# Side-chain replacements in a minibinder against a Lokiarchaeota gelsolin-like protein

A phenylalanine projecting from a helix, with lysines and glutamates nearby, marked the site studied on the gelsolin-like domain-containing protein of Candidatus Lokiarchaeota archaeon. None of the binders described here was made or assayed, and all structures and outcomes were computed.

Target sequence, possibly a single domain of the protein: MSKEPNQFDNNKLHKNQQEEPMNEQNFNFLIFKLNVQSEEFEELKINQDEKVEHLLDSDEILLFVDNLNHRVWIWEGKNTSPKMKFISAELASIVRDQYAIDYNITTIDGGDEPIEFKILLGLELEV

Starting minibinder, 65 residues: MESIIMKILKKIVRIIMKAIYEAYKKYGNKEFYRKSMREVMKAVEDDEDLAQEFLKTYREYKKQL

The predicted pose of the binder on its target:
């Protein structure tokens, strides 16, 4: 499934401007995806209609800036290589220093997500 | 059971990384440390076992810093 380039991201910004959410979702975190070829974390702009759990691809590494818990999460998909994991660890400090100075960085293995991360994404509402 | 050659290569990787880490502890040059570790990863990235050894060792040193 190909990602729409920049047009899709505008919906997230528009929603945040329109709703001024009080307590959770799109305002409380940023998401970045590792681009191994360019060696950068590229920010993902999420449309309100998109479910974030669909971004949890076993072939990808994602970085979440979690302003609710004051934490940076590095989510490592099950099929990612040691090279990807090293690059993500190296880059995570740079992204943290730019967006979330002094936040702790926590690395998560895909499939072993801590409760605080699941709550952030709305995955733990059913237990 | 891991081959003898792989055990030797893993030890070489760890020795190089220890030298880089000790140099960083002594001289404090963050950019040299970052670039040196990146060179080691480039050297081992095509071998899954060596790359895993590098990553494990890198994470150990990162905790100590």
């Amino acid at each position: 499934m190909s990602k729409e380039p920049n047009q899709f991201d505008n919906n997230k910004l528009h929603k945040n401007q329109q709703e001024e959410p009080m307590n959770e979702q799109n305002f409380n975190f940023l998401i970045f995806k590792l681009n191994v070829q360019s060696e950068e974390f590229e920010e993902l702009k999420i449309n309100q209609d998109e479910k974030v759990e669909h971004l949890l691809d076993s072939d990808e590494i994602l970085l979440f800036v979690d302003n609710l818990n004051h934490r940076v999460w590095i989510w490592e998909g099950k099929n990612t290589s040691p090279k990807m994991k090293f690059i993500s660890a190296e880059l995570a400090s740079i992204v943290r220093d730019q967006y979330a100075i002094d936040y702790n960085i926590t690395t998560i293995d895909g499939g072993d997500e801590p409760i605080e991360f699941k709550i952030l994404l709305g995955l733990e509402l059913e237990v | 059971m891991e081959s003898i050659i792989m055990k030797i290569l893993k030890k070489i990787v760890r020795i190089i990384m220890k030298a880089i880490y000790e140099a960083y502890k002594k001289y404090g040059n963050k950019e040299f440390y970052r670039k040196s570790m990146r060179e080691v990863m480039k050297a081992v990235e095509d071998d899954e076992d060596l790359a895993q050894e590098f990553l494990k060792t890198y994470r150990e040193y990162k905790k100590q810093l």

In the starting model, binder helices 2 and 3 surrounded target Phe86 with Met37, Arg38, Met41, Phe54, Leu55 and Tyr58. Binder Met41, Ala51, Gln52 and Leu55 lay against target Pro82. Salt bridges joined binder Arg38 to target Glu39 and Glu90, binder Glu45 to target Lys83, and binder Arg59 to target Glu76. Each mutant was built from and compared with the best binder so far, called the working design.

## The Pro82 edge and the adjoining helix face

With E48S introduced, the predicted affinity of the binder for the target held about steady, and the replacement was not kept. Binder Glu48, in helix 3, had only grazed target Pro82, and serine made no lasting contact. The glutamate apparently contributed little at this edge.

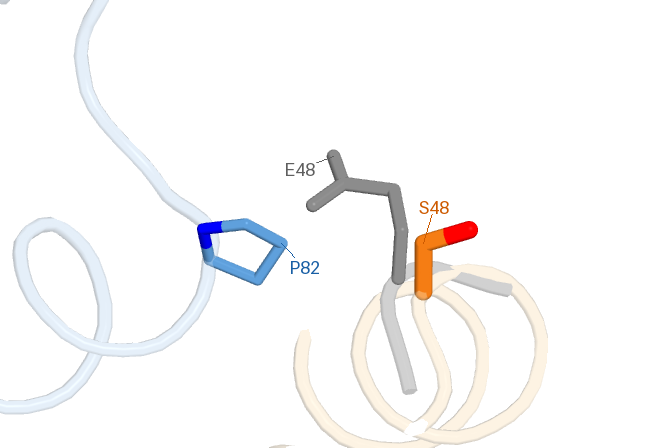
E48S near target Pro82, with the old side chain in gray, the new one in orange and the target in blue. Dashes in these pictures mark polar contacts in a single prediction; a bond that most other predictions lack is treated as absent in the text.

The paired replacements E48K and L55M compromised predicted affinity and were discarded. Binder Lys48 made no stable target contact, while Met55, also in helix 3, covered target Pro82, Lys85 and Phe86 as leucine had. The contacts did not explain the decline. A positive charge near the target's lysines or the cost of ordering a flexible methionine could have been responsible.

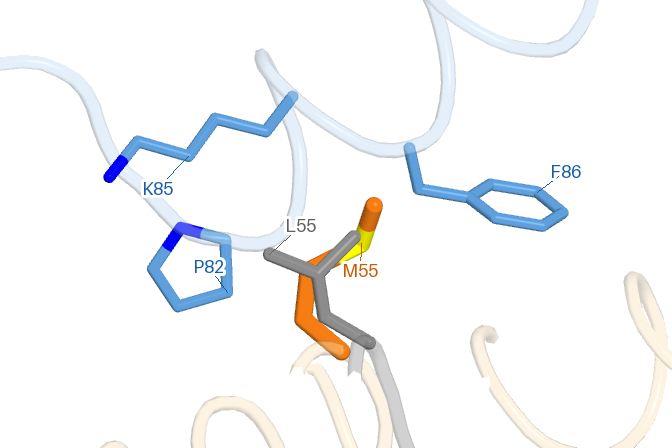
L55M beside target Pro82, Lys85 and Phe86.

For the L55I and Y58I mutant, binding was expected to be far weaker than that of the working design, which was retained. Binder Leu55 and Tyr58 had both met target Phe86 from helix 3, but the mutant could not be placed reliably on the target. Isoleucine branches close to the backbone and may have reproduced neither the shape of leucine nor the broad face of tyrosine.

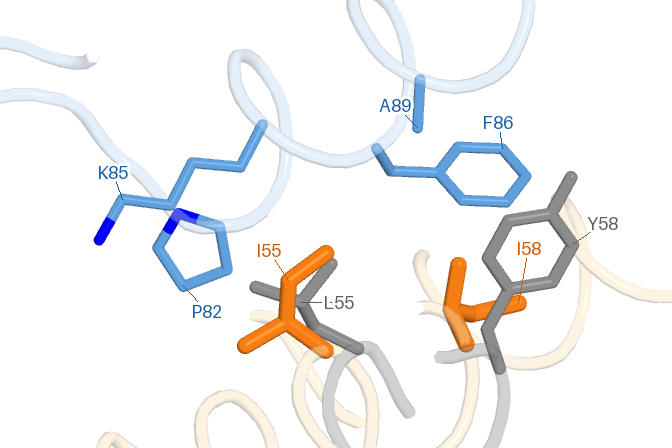
L55I and Y58I with target Pro82, Lys85, Phe86 and Ala89.

E45W with Y58M was computed to be strongly unfavorable for binding and was rejected. Binder Glu45, in helix 2, had lain along target Lys83 and paired with its charge, and binder Tyr58 had rested against target Phe86. No dependable complex emerged for the mutant. Loss of the charge pair, loss of the tyrosine ring, or both may have been the cause.

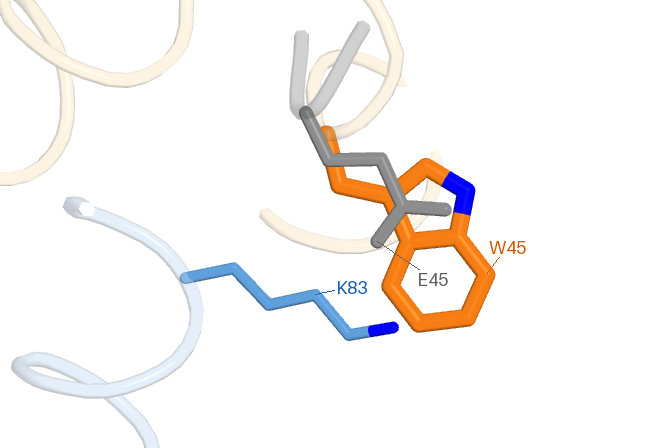
E45W next to target Lys83.

## Helix 1, behind the binding face

M17V and Y21F, taken together, raised predicted affinity relative to the working design, and both were carried forward. Neither helix 1 position touched the target consistently before or after the change. Elsewhere, binder Lys30 gained a salt bridge to target Asp97, and binder Lys62 a hydrogen bond to target Ser93. A smaller side chain and the removal of a hydroxyl may have adjusted how the binder's helices sat together, although neither replacement was examined alone.

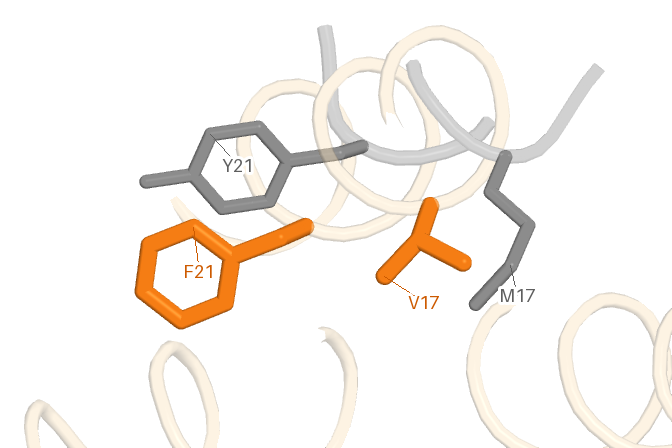
M17V and Y21F, with no target residue close enough to be drawn.

## The pocket around Phe86 and its rim

The F54Y and R59S mutant was predicted to bind the target far worse and was dropped. In helix 3, binder Phe54 had contacted target Phe86, and binder Arg59 had formed a salt bridge with target Glu76. The mutant's binding mode was uncertain. It added a hydroxyl to a nonpolar contact and removed a charged partner, either of which could have been costly.

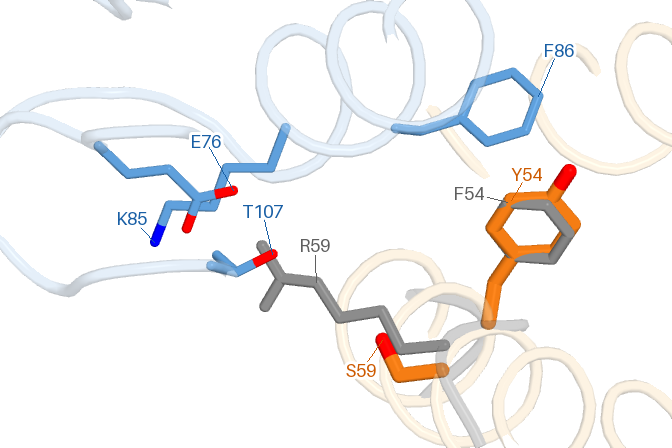
R59S and F54Y laid onto the earlier design's pose, with target Glu76, Lys85, Phe86 and Thr107.

With M41Y and F54L introduced, modelled affinity fell sharply, leaving the working design unchanged. Binder Met41 had reached from helix 2 to target Lys83 and Phe86, sharing the latter with binder Phe54. The mutant gave no trustworthy arrangement on the target. Enlarging one wall of the pocket while shrinking another may have spoiled its fit to the target's ring.

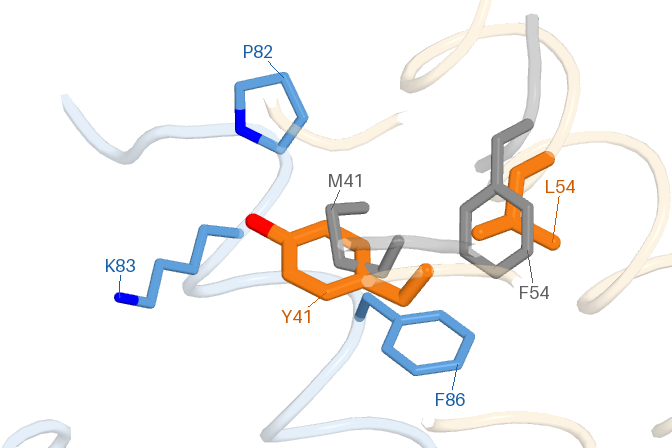
M41Y and F54L with target Pro82, Lys83 and Phe86.

The L55W replacement reduced predicted affinity and was not adopted. Tryptophan preserved the leucine's contacts with target Pro82, Lys85 and Phe86 and extended to Ala89, while binder Met41 came against target Pro82. However, the salt bridges from binder Arg59 to target Glu76 and from binder Lys30 to target Asp97 disappeared, as did the contact of binder Glu48 with target Pro82. The large indole seemingly shifted the binder, adding nonpolar contact at the expense of the surrounding charge pairs.

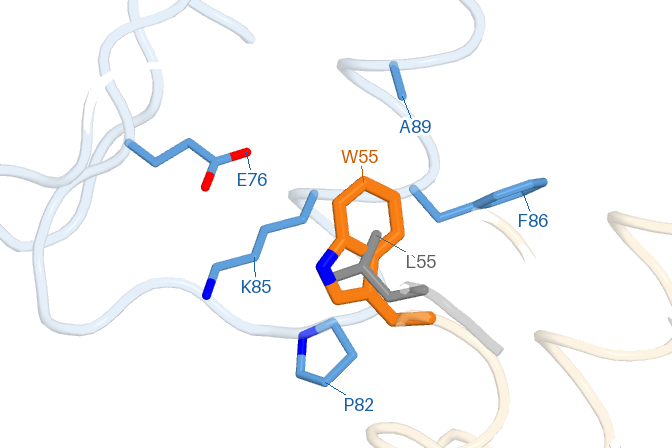
L55W among target Glu76, Pro82, Lys85, Phe86 and Ala89.

For the M41F and A51Q mutant, the expected binding was much weaker than the working design's, and neither replacement was kept. Binder Phe41 still met target Lys83 and Phe86, and Gln51 in helix 3 still met target Pro82. Yet binder Glu45 lost its salt bridge to target Lys83, and binder Glu48 and Gln52 parted from target Pro82. Both new side chains were larger, so either could have propped this end of the interface open.

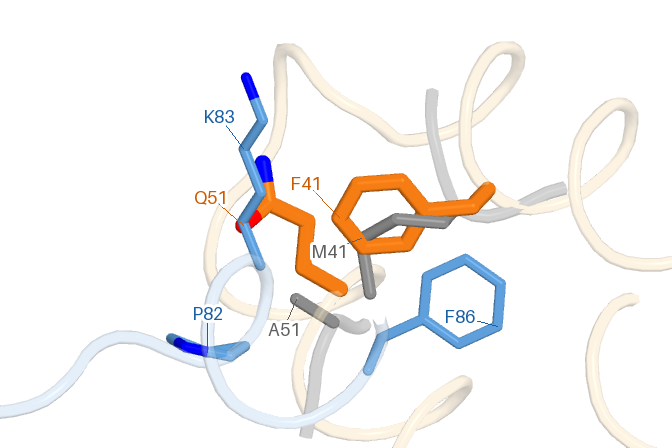
M41F and A51Q beside target Pro82, Lys83 and Phe86.

F54Y alone was strongly unfavorable for predicted binding and was set aside. Tyrosine stayed against target Phe86, but binder Arg38 no longer leaned on target Phe86 and Glu90, and binder Lys30 lost its pairing with target Asp97. The added hydroxyl may have lacked room or a polar partner in the pocket. This replacement could therefore have sufficed for the earlier decline with R59S, whose own effect remained unknown.

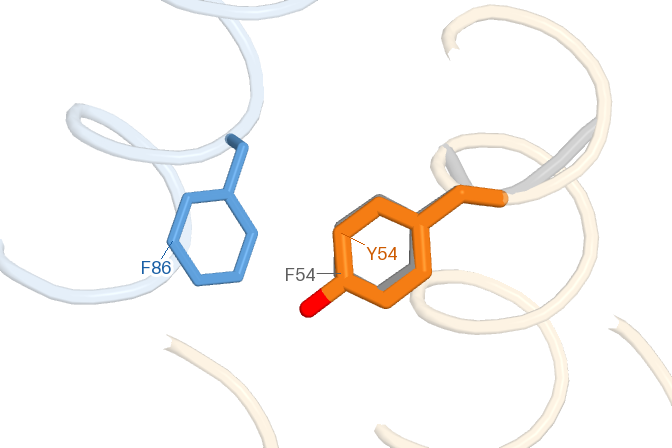
F54Y against target Phe86.

## The binder's outer positions and the Phe86 pocket

K35E raised the computed affinity above that of the working design and was incorporated. Neither lysine nor glutamate at this helix 2 position held a contact with the target. Binder Tyr33 and Tyr58 nevertheless gained hydrogen bonds to target Glu90, and Tyr58 also reached target Ala89. Binder Arg38 ceased to rest on target Phe86 and Glu90, and the bridge from binder Lys30 to target Asp97 was lost, suggesting that these interactions were dispensable. The charge reversal presumably acted indirectly, perhaps by easing repulsion among the basic residues of helix 2.

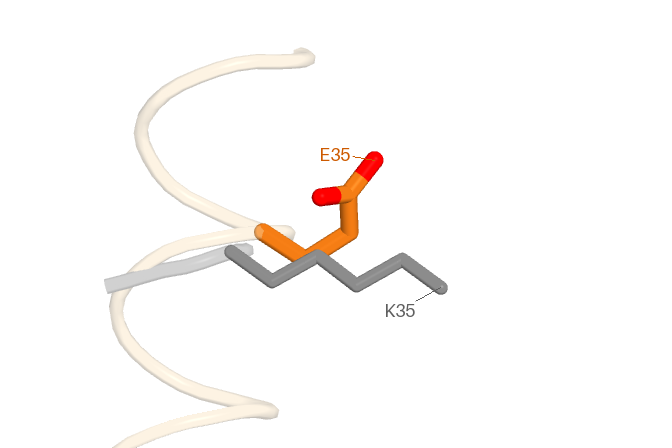
K35E, with no target residue near enough to be shown.

The F54K mutant bound far worse in the prediction and was rejected. Binder Phe54 had offered an aromatic surface to target Phe86, whereas the lysine mutant could not be positioned with confidence. Burying a charge there was probably expensive, consistent with the poor tolerance of a hydroxyl at the same position.

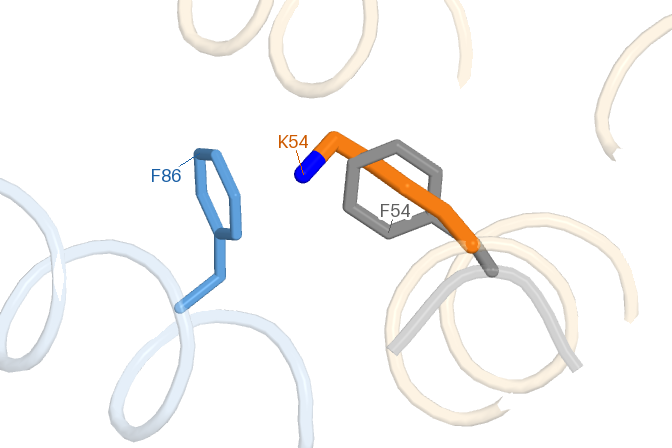
F54K beside target Phe86.

With Y27T and E39A introduced, predicted affinity rose, and both entered the working design. Binder positions 27, in helix 1, and 39, in helix 2, lacked persistent target contacts in either form, but binder Arg38 returned to target Phe86. Alanine favors helices, and removing the adjacent glutamate might have freed the arginine. The contacts offered only a partial explanation, and the gain could not be assigned to either replacement.

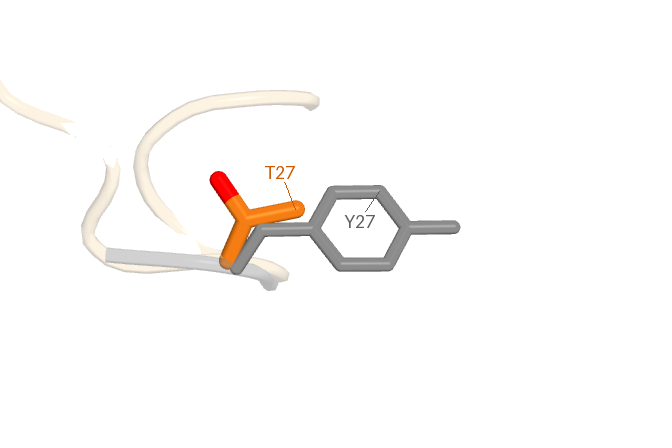
Y27T, with no target residue within drawing distance.

## The Glu90 and Lys83 flanks

The combination of A19G and Y58W compromised modelled affinity and was not retained. Binder position 19, in helix 1, had no regular target contact as alanine or glycine. Binder Trp58 still covered target Phe86 and Ala89 but lacked the tyrosine's hydrogen bond to target Glu90. That glutamate also lost binder Tyr33 and Lys62 as partners and paired with binder Arg38 instead. The rearranged polar network was a plausible cause, although glycine could also have destabilized helix 1.

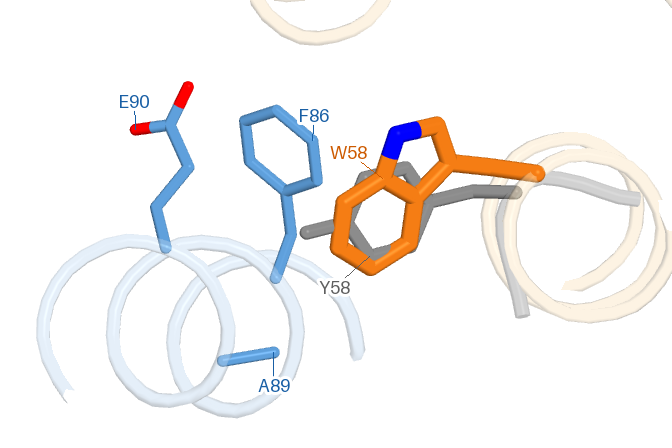
Y58W with target Phe86, Ala89 and Glu90.

For the Y58N mutant, binding was expected to be far weaker than the working design's, so tyrosine stayed. The short asparagine merely brushed target Phe86 and no longer reached Ala89 or Glu90. Binder Tyr33 and Lys62 again separated from target Glu90, which binder Arg34 and Arg38 engaged in their place. This single replacement suggested that Tyr58 served both to cover the target's ring and to organize the polar contacts beside it.

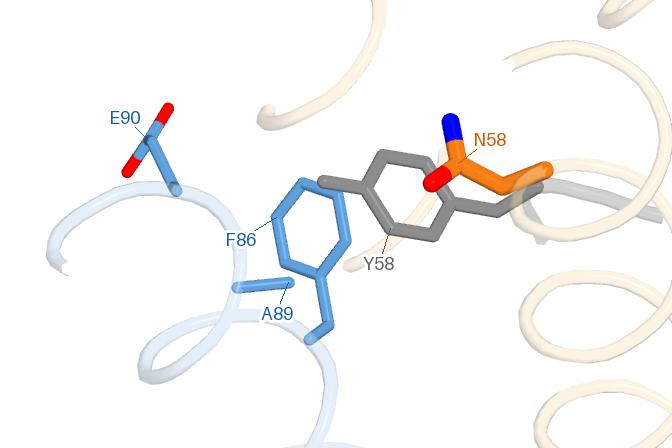
Y58N with target Phe86, Ala89 and Glu90.

E45D with L55Q was predicted to be highly unfavorable for binding and was discarded. Binder Asp45 kept the negative charge, but the salt bridge to target Lys83 dwindled to a marginal contact. Binder Gln55 remained against target Pro82 and Lys85 but lost Phe86. Aspartate was probably too short and glutamine too polar for these roles, although their contributions were not separated.

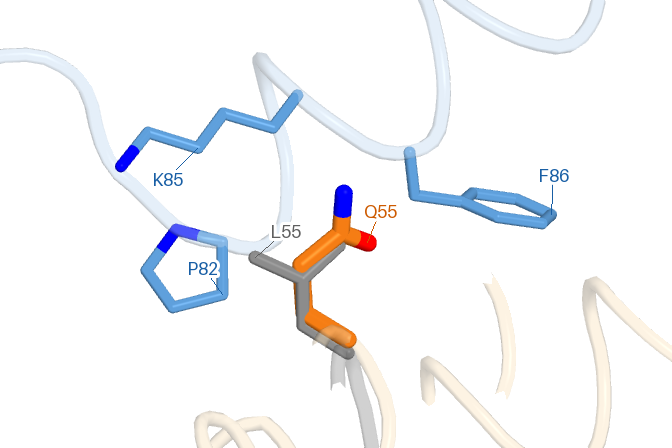
L55Q near target Pro82, Lys85 and Phe86.

## The interface as a whole

The best design combined M17V, Y21F, Y27T, K35E and E39A. It gave a confidently modelled interface and was predicted to bind far better than the starting minibinder.

Final sequence: MESIIMKILKKIVRIIVKAIFEAYKKTGNKEFYRESMRAVMKAVEDDEDLAQEFLKTYREYKKQL

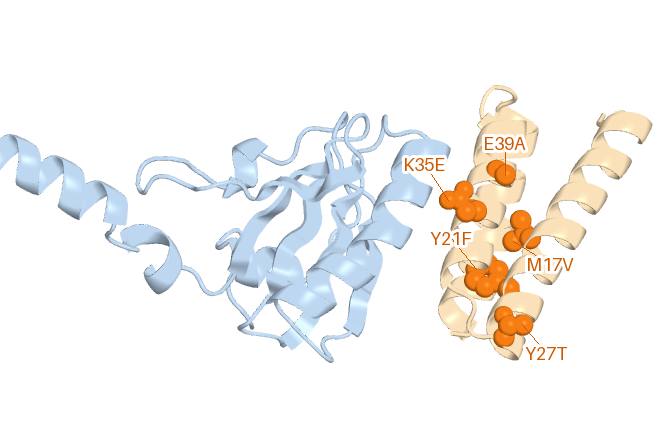
The final complex, with the target in pale blue, the binder in pale orange and the side chains that differ from the start as orange spheres.

The predictions favored a closely fitted, largely nonpolar pocket for target Phe86, lined by binder Met37, Met41, Phe54, Leu55 and Tyr58. The preferred side chains were an unsubstituted phenyl ring at position 54, a medium-sized aliphatic group at 55, and a ring able to hydrogen-bond to target Glu90 at 58. Support for a flexible methionine at 41 and a small alanine at 51, facing target Pro82, came only from double mutants.

Around the pocket, the favored design matched target Glu90 with binder Tyr33, Tyr58 and Lys62, and target Lys83 with the long acidic side chain of binder Glu45. Binder Arg38 and Arg59 paired with target Glu39 and Glu76, respectively. The predictions argued against added polarity or bulk within the pocket and against a short side chain at 58. Every predicted gain came from positions without steady target contact, which favored preserving the pocket and its polar rim while varying the residues behind them.